The starting design was a 93-residue minibinder directed at the S4 RNA-binding domain of tyrosine--tRNA ligase from Limosilactobacillus reuteri.

Target sequence: ENIIIWLTDNGIEPSRRQARQDVSSGAIRINGEKVDDVDAEIDPQAHFAGKFVIVRKGKKHYYLARVK

Starting binder sequence: MRKEIEAKVQAVADSLGAKLEPVPLAKSVKDGSAFVIEVKGKVVFFHLLDGDLYMNAYDEDDLITPLLSREASYEEADKAIDDFTADLKKLLQ

The predicted pose of the binder on its target:
Amino acid sequence: ENIIIWLTDNGIEPSRRQARQDVSSGAIRINGEKVDDVDAEIDPQAHFAGKFVIVRKGKKHYYLARVK
Amino acid sequence: MRKEIEAKVQAVADSLGAKLEPVPLAKSVKDGSAFVIEVKGKVVFFHLLDGDLYMNAYDEDDLITPLLSREASYEEADKAIDDFTADLKKLLQ
Repeated sequence: ENIIIWLTDNGIEPSRRQARQDVSSGAIRINGEKVDDVDAEIDPQAHFAGKFVIVRKGKKHYYLARVK
Repeated sequence: MRKEIEAKVQAVADSLGAKLEPVPLAKSVKDGSAFVIEVKGKVVFFHLLDGDLYMNAYDEDDLITPLLSREASYEEADKAIDDFTADLKKLLQ
């Protein structure tokens, strides 16, 4: 699933426009790794072996998403 | 220092009678760890990254807006964990 759609669907970003801006500016980390490609795909089940994915927005804002 | 902090985080989970679950980080992360505790309808998050400790507690139904949030350097972590744990235990009552 595309990172922009994933962030928005999980409520981490309020809109796709904001998600695109935050990703492209380098403000997003997934499980500690910066993701700044707006075309990136996220597959929590394949790359994140756990019940949760950690999202950091900016420097100090941490969010969680459950892995199905 | 990170290992000592992780041991203290494990002690928090033990004091709550709950399981400390590690959250795997991306392979590119060289100095970090993360943990979650699910207890009494709350999700408690600890993250150690690059000399800083982050601590959040969430309602299980809202993983976006934390009910409690604290951060500290590793050097200040011992007191910060104690303070966070005191607030957490009030929240869980």

All structures and outcomes were computed predictions, with nothing measured in the laboratory.

The binder laid its strands across a hydrophobic patch formed by target Phe52, Ile54, Tyr62 and Leu64. Two binder loops made backbone hydrogen bonds, from Ala26 to target Asn31 and from Leu63 to target Leu64. Salt bridges joined binder Glu38 to target Lys51 and Arg66, and binder Glu71 to target Lys60. Every substitution below was made in the binder, on the best design so far.

## Candidate 1

The binding outlook for Lys27Pro with His47Asp was likely neutral, and the starting design was kept. Loop position 27 made no stable contact as either residue. On the second strand, Asp47 kept the histidine's contact with target Tyr62 and added a hydrogen bond to it, without a net predicted benefit for the pair.

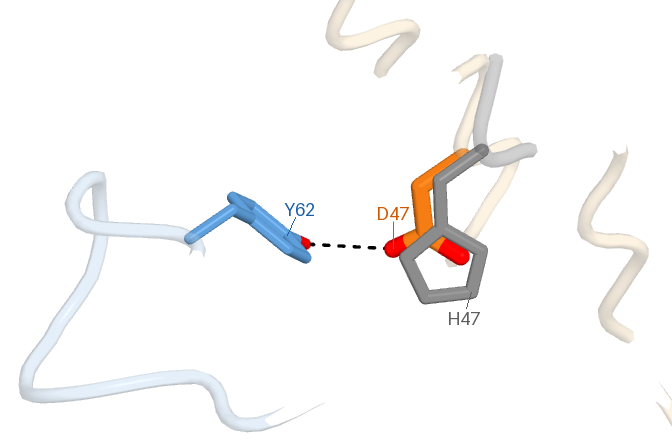
His47Asp beside target Tyr62, with the old side chain gray, the new one orange and the target blue. In every panel, a dashed line is a polar contact in that particular model; only those that persist from model to model count as bonds in the text.

## Candidate 2

Lys27Pro with Ile64Thr probably made no real difference to predicted affinity. Binder Thr64, in a loop, met target Gly11, Ile12 and Tyr63 just as isoleucine had, suggesting that this site accepted a smaller, more polar side chain.

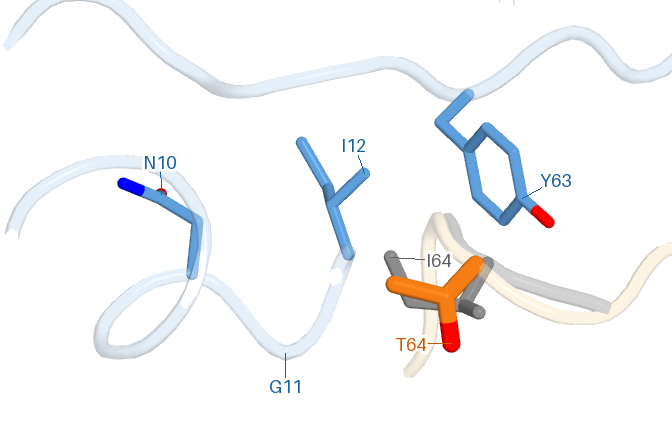
Ile64Thr with target Asn10, Gly11, Ile12 and Tyr63.

## Candidate 3

The binder bearing Val43Asp and Glu71Gln was predicted to hold the target less well than the starting design. Asp43 formed a salt bridge with target Arg66, but binder Glu38 lost its own, and Gln71 gave up the bridge to target Lys60. Aspartate also put a charge against target Phe52, where valine had offered a nonpolar surface. Either substitution could have caused the loss.

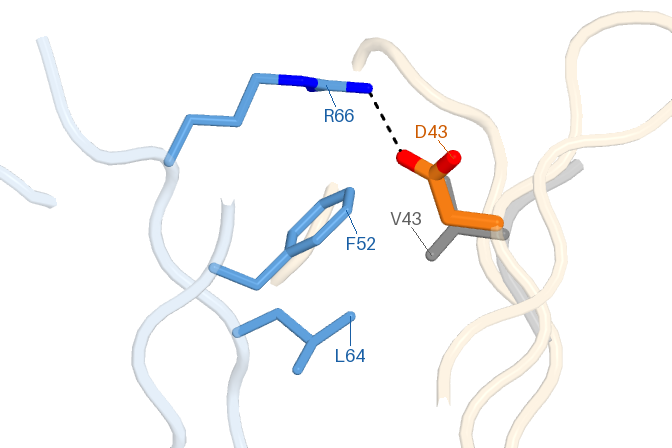
Val43Asp with target Phe52, Leu64 and Arg66.

## Candidate 4

For Phe45Leu with Leu49Ile, the predicted binding outlook was positive, and this became the best design so far. On the second strand, Leu45 kept target Ile54 and Leu64 but released Tyr62, while binder His47 newly reached target Ile54. Position 49 only grazed the target before and after. The smaller leucine may have let the strands fit together better, although neither substitution was tested alone.

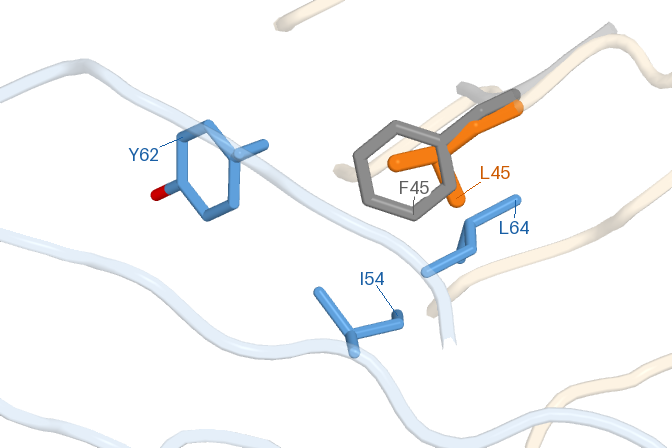
Phe45Leu with target Ile54, Tyr62 and Leu64.

## Candidate 5

Leu45Phe with His47Leu probably cost affinity, according to the prediction. Phe45 touched the same target residues as leucine, but Leu47 lacked the histidine's contact with target Ile54. Hydrogen bonds from binder Ser28 and Tyr58 also disappeared, suggesting a disturbance that spread beyond the substituted strand.

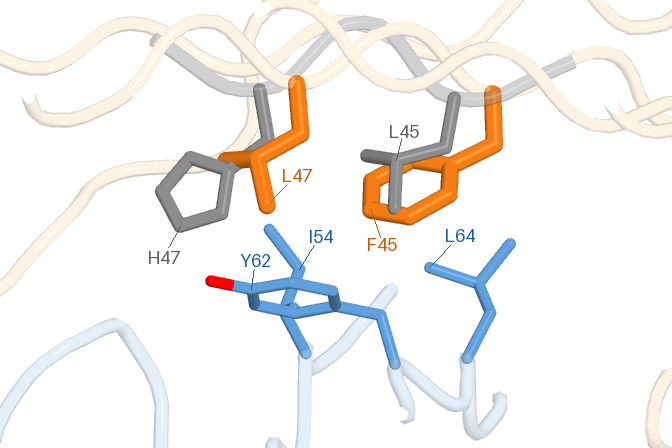
Leu45Phe and His47Leu with target Ile54, Tyr62 and Leu64.

## Candidate 6

With Ile64Ala, the binder was expected to bind as well as the best design so far. Alanine stayed against target Tyr63 but no longer reached Gly11 or Ile12, so contact with that target loop apparently contributed little.

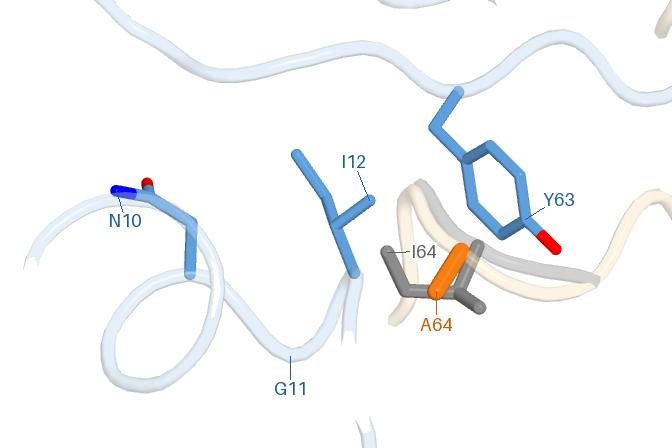
Ile64Ala with target Asn10, Gly11, Ile12 and Tyr63.

## Candidate 7

The modelled outlook for Glu21Arg with His47Met was likely neutral. Methionine preserved the histidine's contacts with target Ile54 and Tyr62. Binder Glu21, in a loop, had only brushed target Lys51, whereas arginine lay against both Lys51 and Phe52. Repulsion between the two positive charges may have offset the added contact.

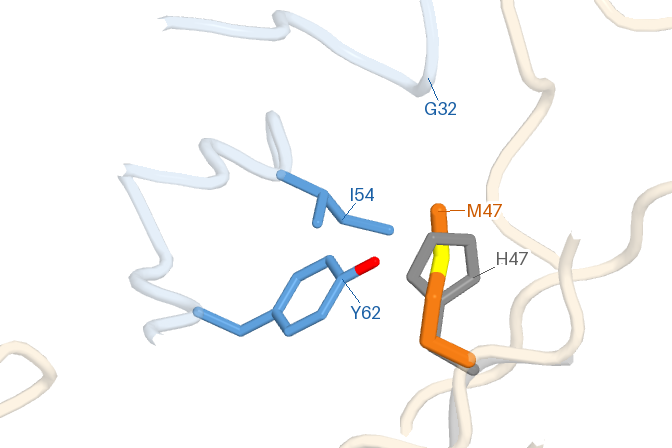
His47Met with target Gly32, Ile54 and Tyr62.

## Candidate 8

His47Glu with Ile49Glu read as a probable loss in computed affinity. Glu49 turned a marginal contact into salt bridges with target Arg29 and Arg56, while Glu47 kept target Tyr62 but lost Ile54. Stripping water from two nearby carboxylates may have cost more than the bridges returned.

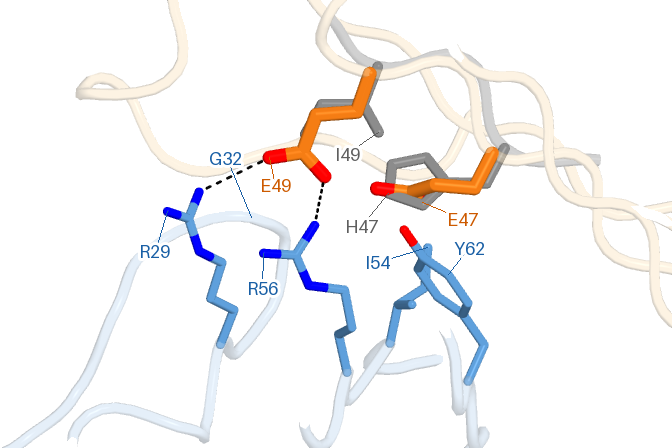
Ile49Glu and His47Glu with target Arg29, Gly32, Ile54, Arg56 and Tyr62.

## Candidate 9

The binder carrying Leu45Phe and Glu71Val was predicted to bind more weakly than the best design so far. Phe45 regained target Tyr62, but binder position 47 again lost target Ile54, consistent with crowding by the ring. On the fourth strand, Val71 could not maintain the salt bridge to target Lys60, which offered a second possible cause.

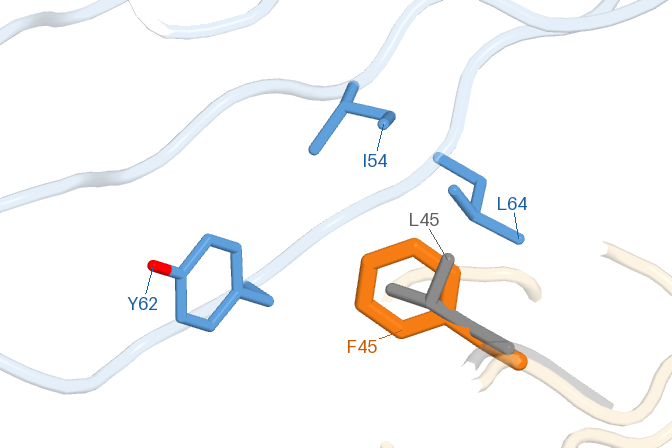
Leu45Phe with target Ile54, Tyr62 and Leu64.

## Candidate 10

Ser28Lys with His47Leu had a neutral predicted binding outlook. In the binder loop, Lys28 replaced the serine's hydrogen bond to target Glu33 with a salt bridge, apparently an even exchange. Leu47 covered target Ile54 and Tyr62 as histidine had.

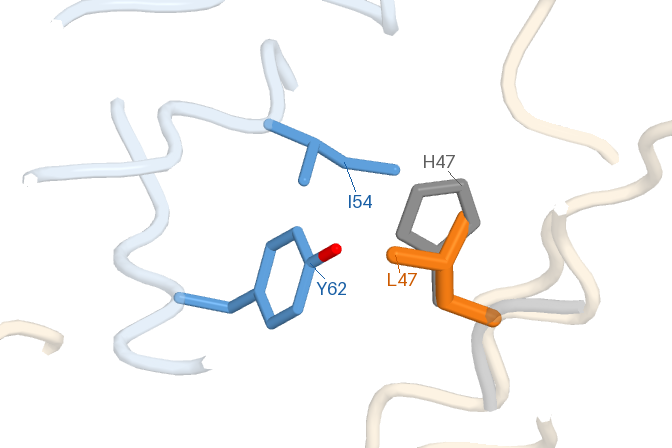
His47Leu with target Ile54 and Tyr62.

## Candidate 11

His47Leu alone probably left modelled affinity unchanged. Leucine retained both target Ile54 and Tyr62, so the histidine's polar ring seemed dispensable. This pointed to Leu45Phe, alone or in combination with Leu47, as the source of the loss in candidate 5.

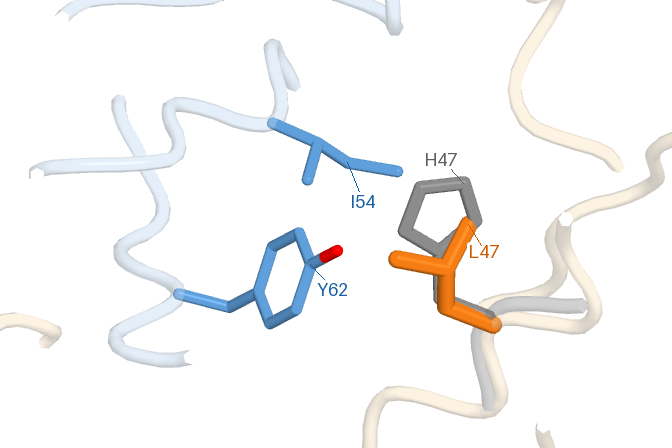
His47Leu beside target Ile54 and Tyr62.

## Candidate 12

The binder bearing Tyr58Phe and Glu71Asp was predicted to hold the target slightly better than the best design so far, and both substitutions were carried forward. On the third strand, Phe58 stayed against target Leu64 but lacked the hydroxyl that had bonded to the backbone of target Tyr62. The shorter Asp71 kept the bridge to target Lys60. Nearby, binder Leu45 gained target Tyr62, while binder His47 lost target Ile54. These mixed changes did not clearly explain the small gain.

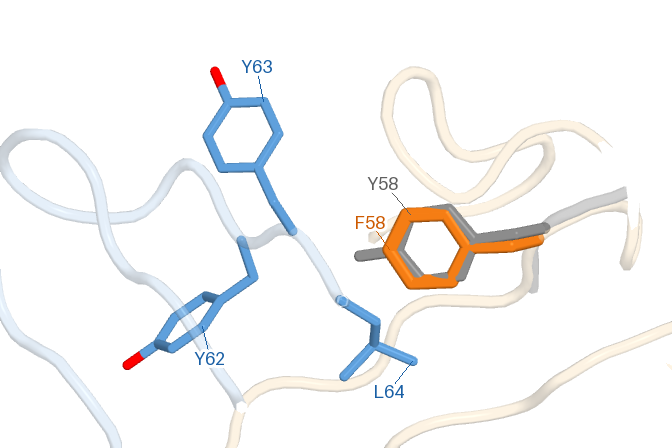
Tyr58Phe with target Tyr62, Tyr63 and Leu64.

## Candidate 13

For Phe58Trp with Ile64Thr, the computed outlook was likely neutral. The larger ring extended from target Leu64 to Tyr62 and Tyr63, but binder Leu45 lost target Tyr62 and Leu64, and Thr64 lost target Ile12. Tryptophan seemed to redistribute the packing without improving it.

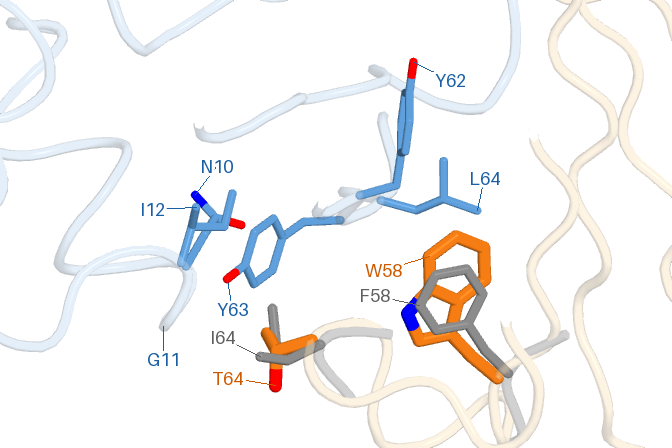
Ile64Thr and Phe58Trp with target Asn10, Gly11, Ile12, Tyr62, Tyr63 and Leu64.

## Candidate 14

Ile64Thr with Asp71Ser probably brought no real change in predicted affinity. Thr64 again lost target Ile12, and Ser71 only skimmed target Lys60. The salt bridge that aspartate had made there therefore appeared nonessential in this design.

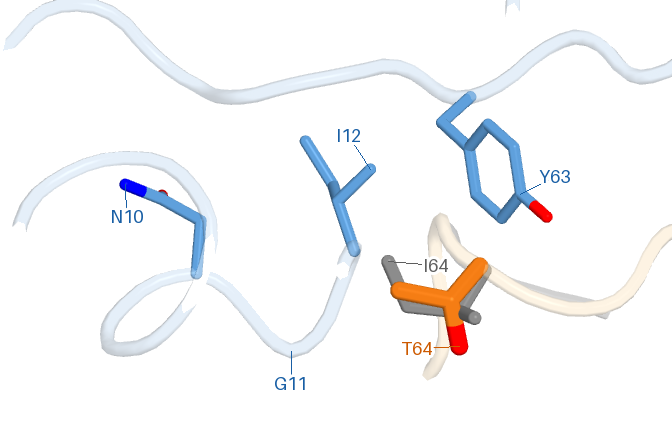
Ile64Thr beside target Asn10, Gly11, Ile12 and Tyr63.

## Candidate 15

With His47Asp alone, the binder was expected to bind more tightly than the best design so far, which it replaced. Aspartate kept the contact with target Tyr62 and added a hydrogen bond to it, while binder Tyr54 gained one to target Arg56. A short carboxylate is a good acceptor for a tyrosine hydroxyl, which may explain the gain. The same substitution had brought no benefit alongside Lys27Pro in candidate 1, so its value apparently depended on the surrounding sequence.

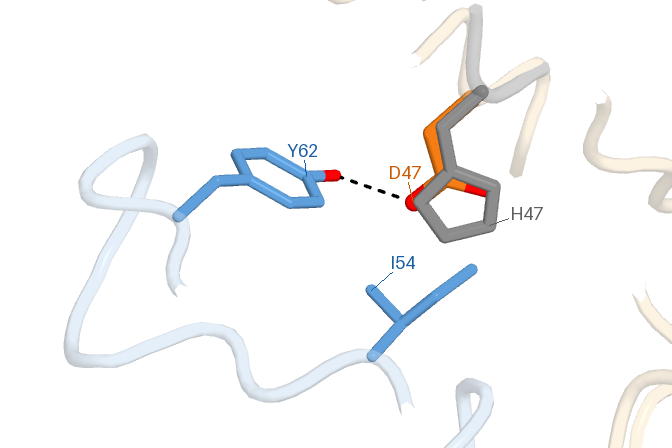
His47Asp with target Ile54 and Tyr62.

## Candidate 16

The predicted binding outlook for Pro24Ile with Val29Asn was strongly negative. The two loop positions still touched target Ala49 and Gly32, respectively. Between them, however, binder Leu25 lost target Asn31, and binder Ser28 moved its hydrogen bond from target Glu33 to the Gly32 backbone. Removing the rigid proline, making position 29 polar, or both may have unsettled the loop.

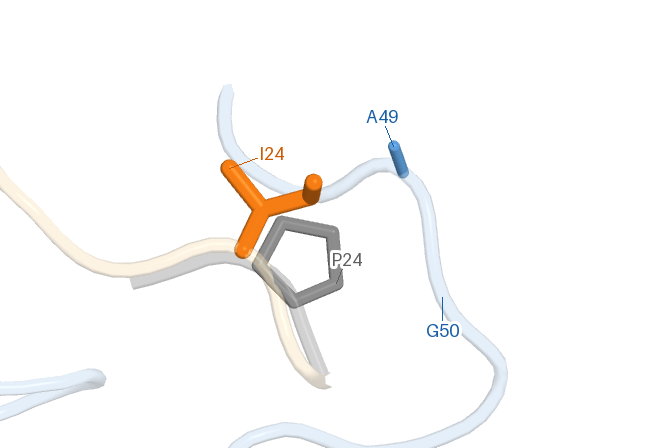
Pro24Ile with target Ala49 and Gly50.

## Candidate 17

Phe58Ile with Asp71Ser read as a large loss in modelled affinity. The binder adopted a different pose, in which position 58 left target Tyr63 and Leu64 for Phe48, and Ser71 had no lasting contact in place of the bridge to target Lys60. Because Asp71Ser had been tolerated in candidate 14, loss of the flat aromatic ring was the likelier cause, though it was not isolated.

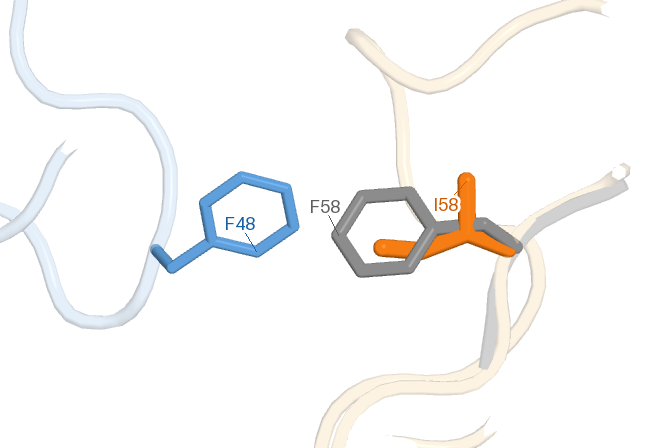
Phe58Ile with target Phe48, the old binder overlaid on the new pose.

## Candidate 18

The binder bearing Asp47Leu and Phe58Tyr was predicted to bind less well than the best design so far. Leu47 gained target Ile54 but gave up the hydrogen bond to target Tyr62, while Tyr58 restored its bond to that residue's backbone. The loss was consistent with a useful role for Asp47, although the tyrosine may also have contributed.

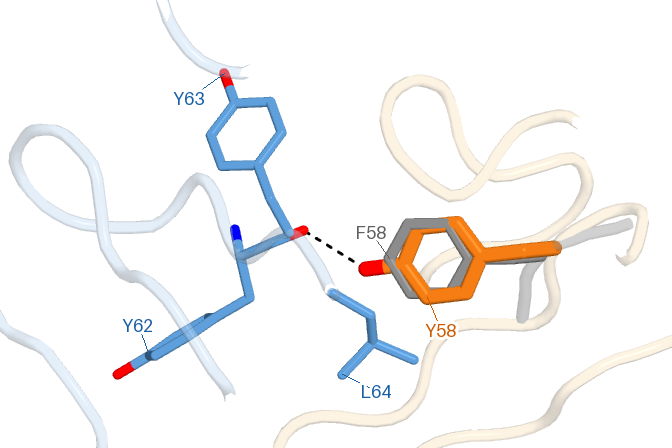
Phe58Tyr with target Tyr62, Tyr63 and Leu64.

## Final design and target preferences

The best design overall was candidate 15, which carried Phe45Leu, His47Asp, Leu49Ile, Tyr58Phe and Glu71Asp. It was predicted to bind far better than the starting design, with a confidently modelled interface.

Final binder sequence: MRKEIEAKVQAVADSLGAKLEPVPLAKSVKDGSAFVIEVKGKVVLFDLIDGDLYMNAFDEDDLITPLLSRDASYEEADKAIDDFTADLKKLLQ

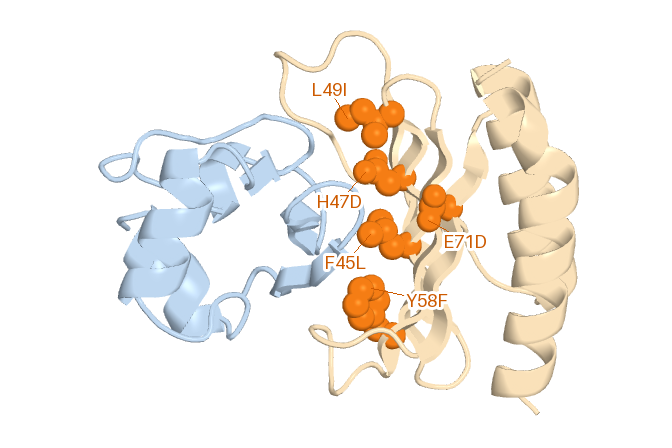
The final complex, with the target pale blue, the binder pale orange and the side chains that differ from the start as orange spheres.

The predictions favored nonpolar cover for target Phe52, Ile54 and Leu64, supplied by binder valines at 36 and 43, leucine at 45 and an aromatic ring at 58, where phenylalanine sufficed. Beside this core, they favored aspartate at binder position 47, hydrogen-bonded to target Tyr62, once the other retained substitutions were present. The final interface also kept the backbone bonds from binder Ala26 and Leu63 and the salt bridges from binder Glu38. Binder position 64 tolerated smaller residues, and the charge at 71 appeared optional in at least one setting.

The disfavored changes all came in pairs, so individual blame remained an inference. With that caveat, the predictions argued against a charge at binder position 43, phenylalanine at 45, glutamates at both 47 and 49, isoleucine at 58, and replacing Pro24 and Val29 together. No candidate that added a salt bridge improved predicted binding.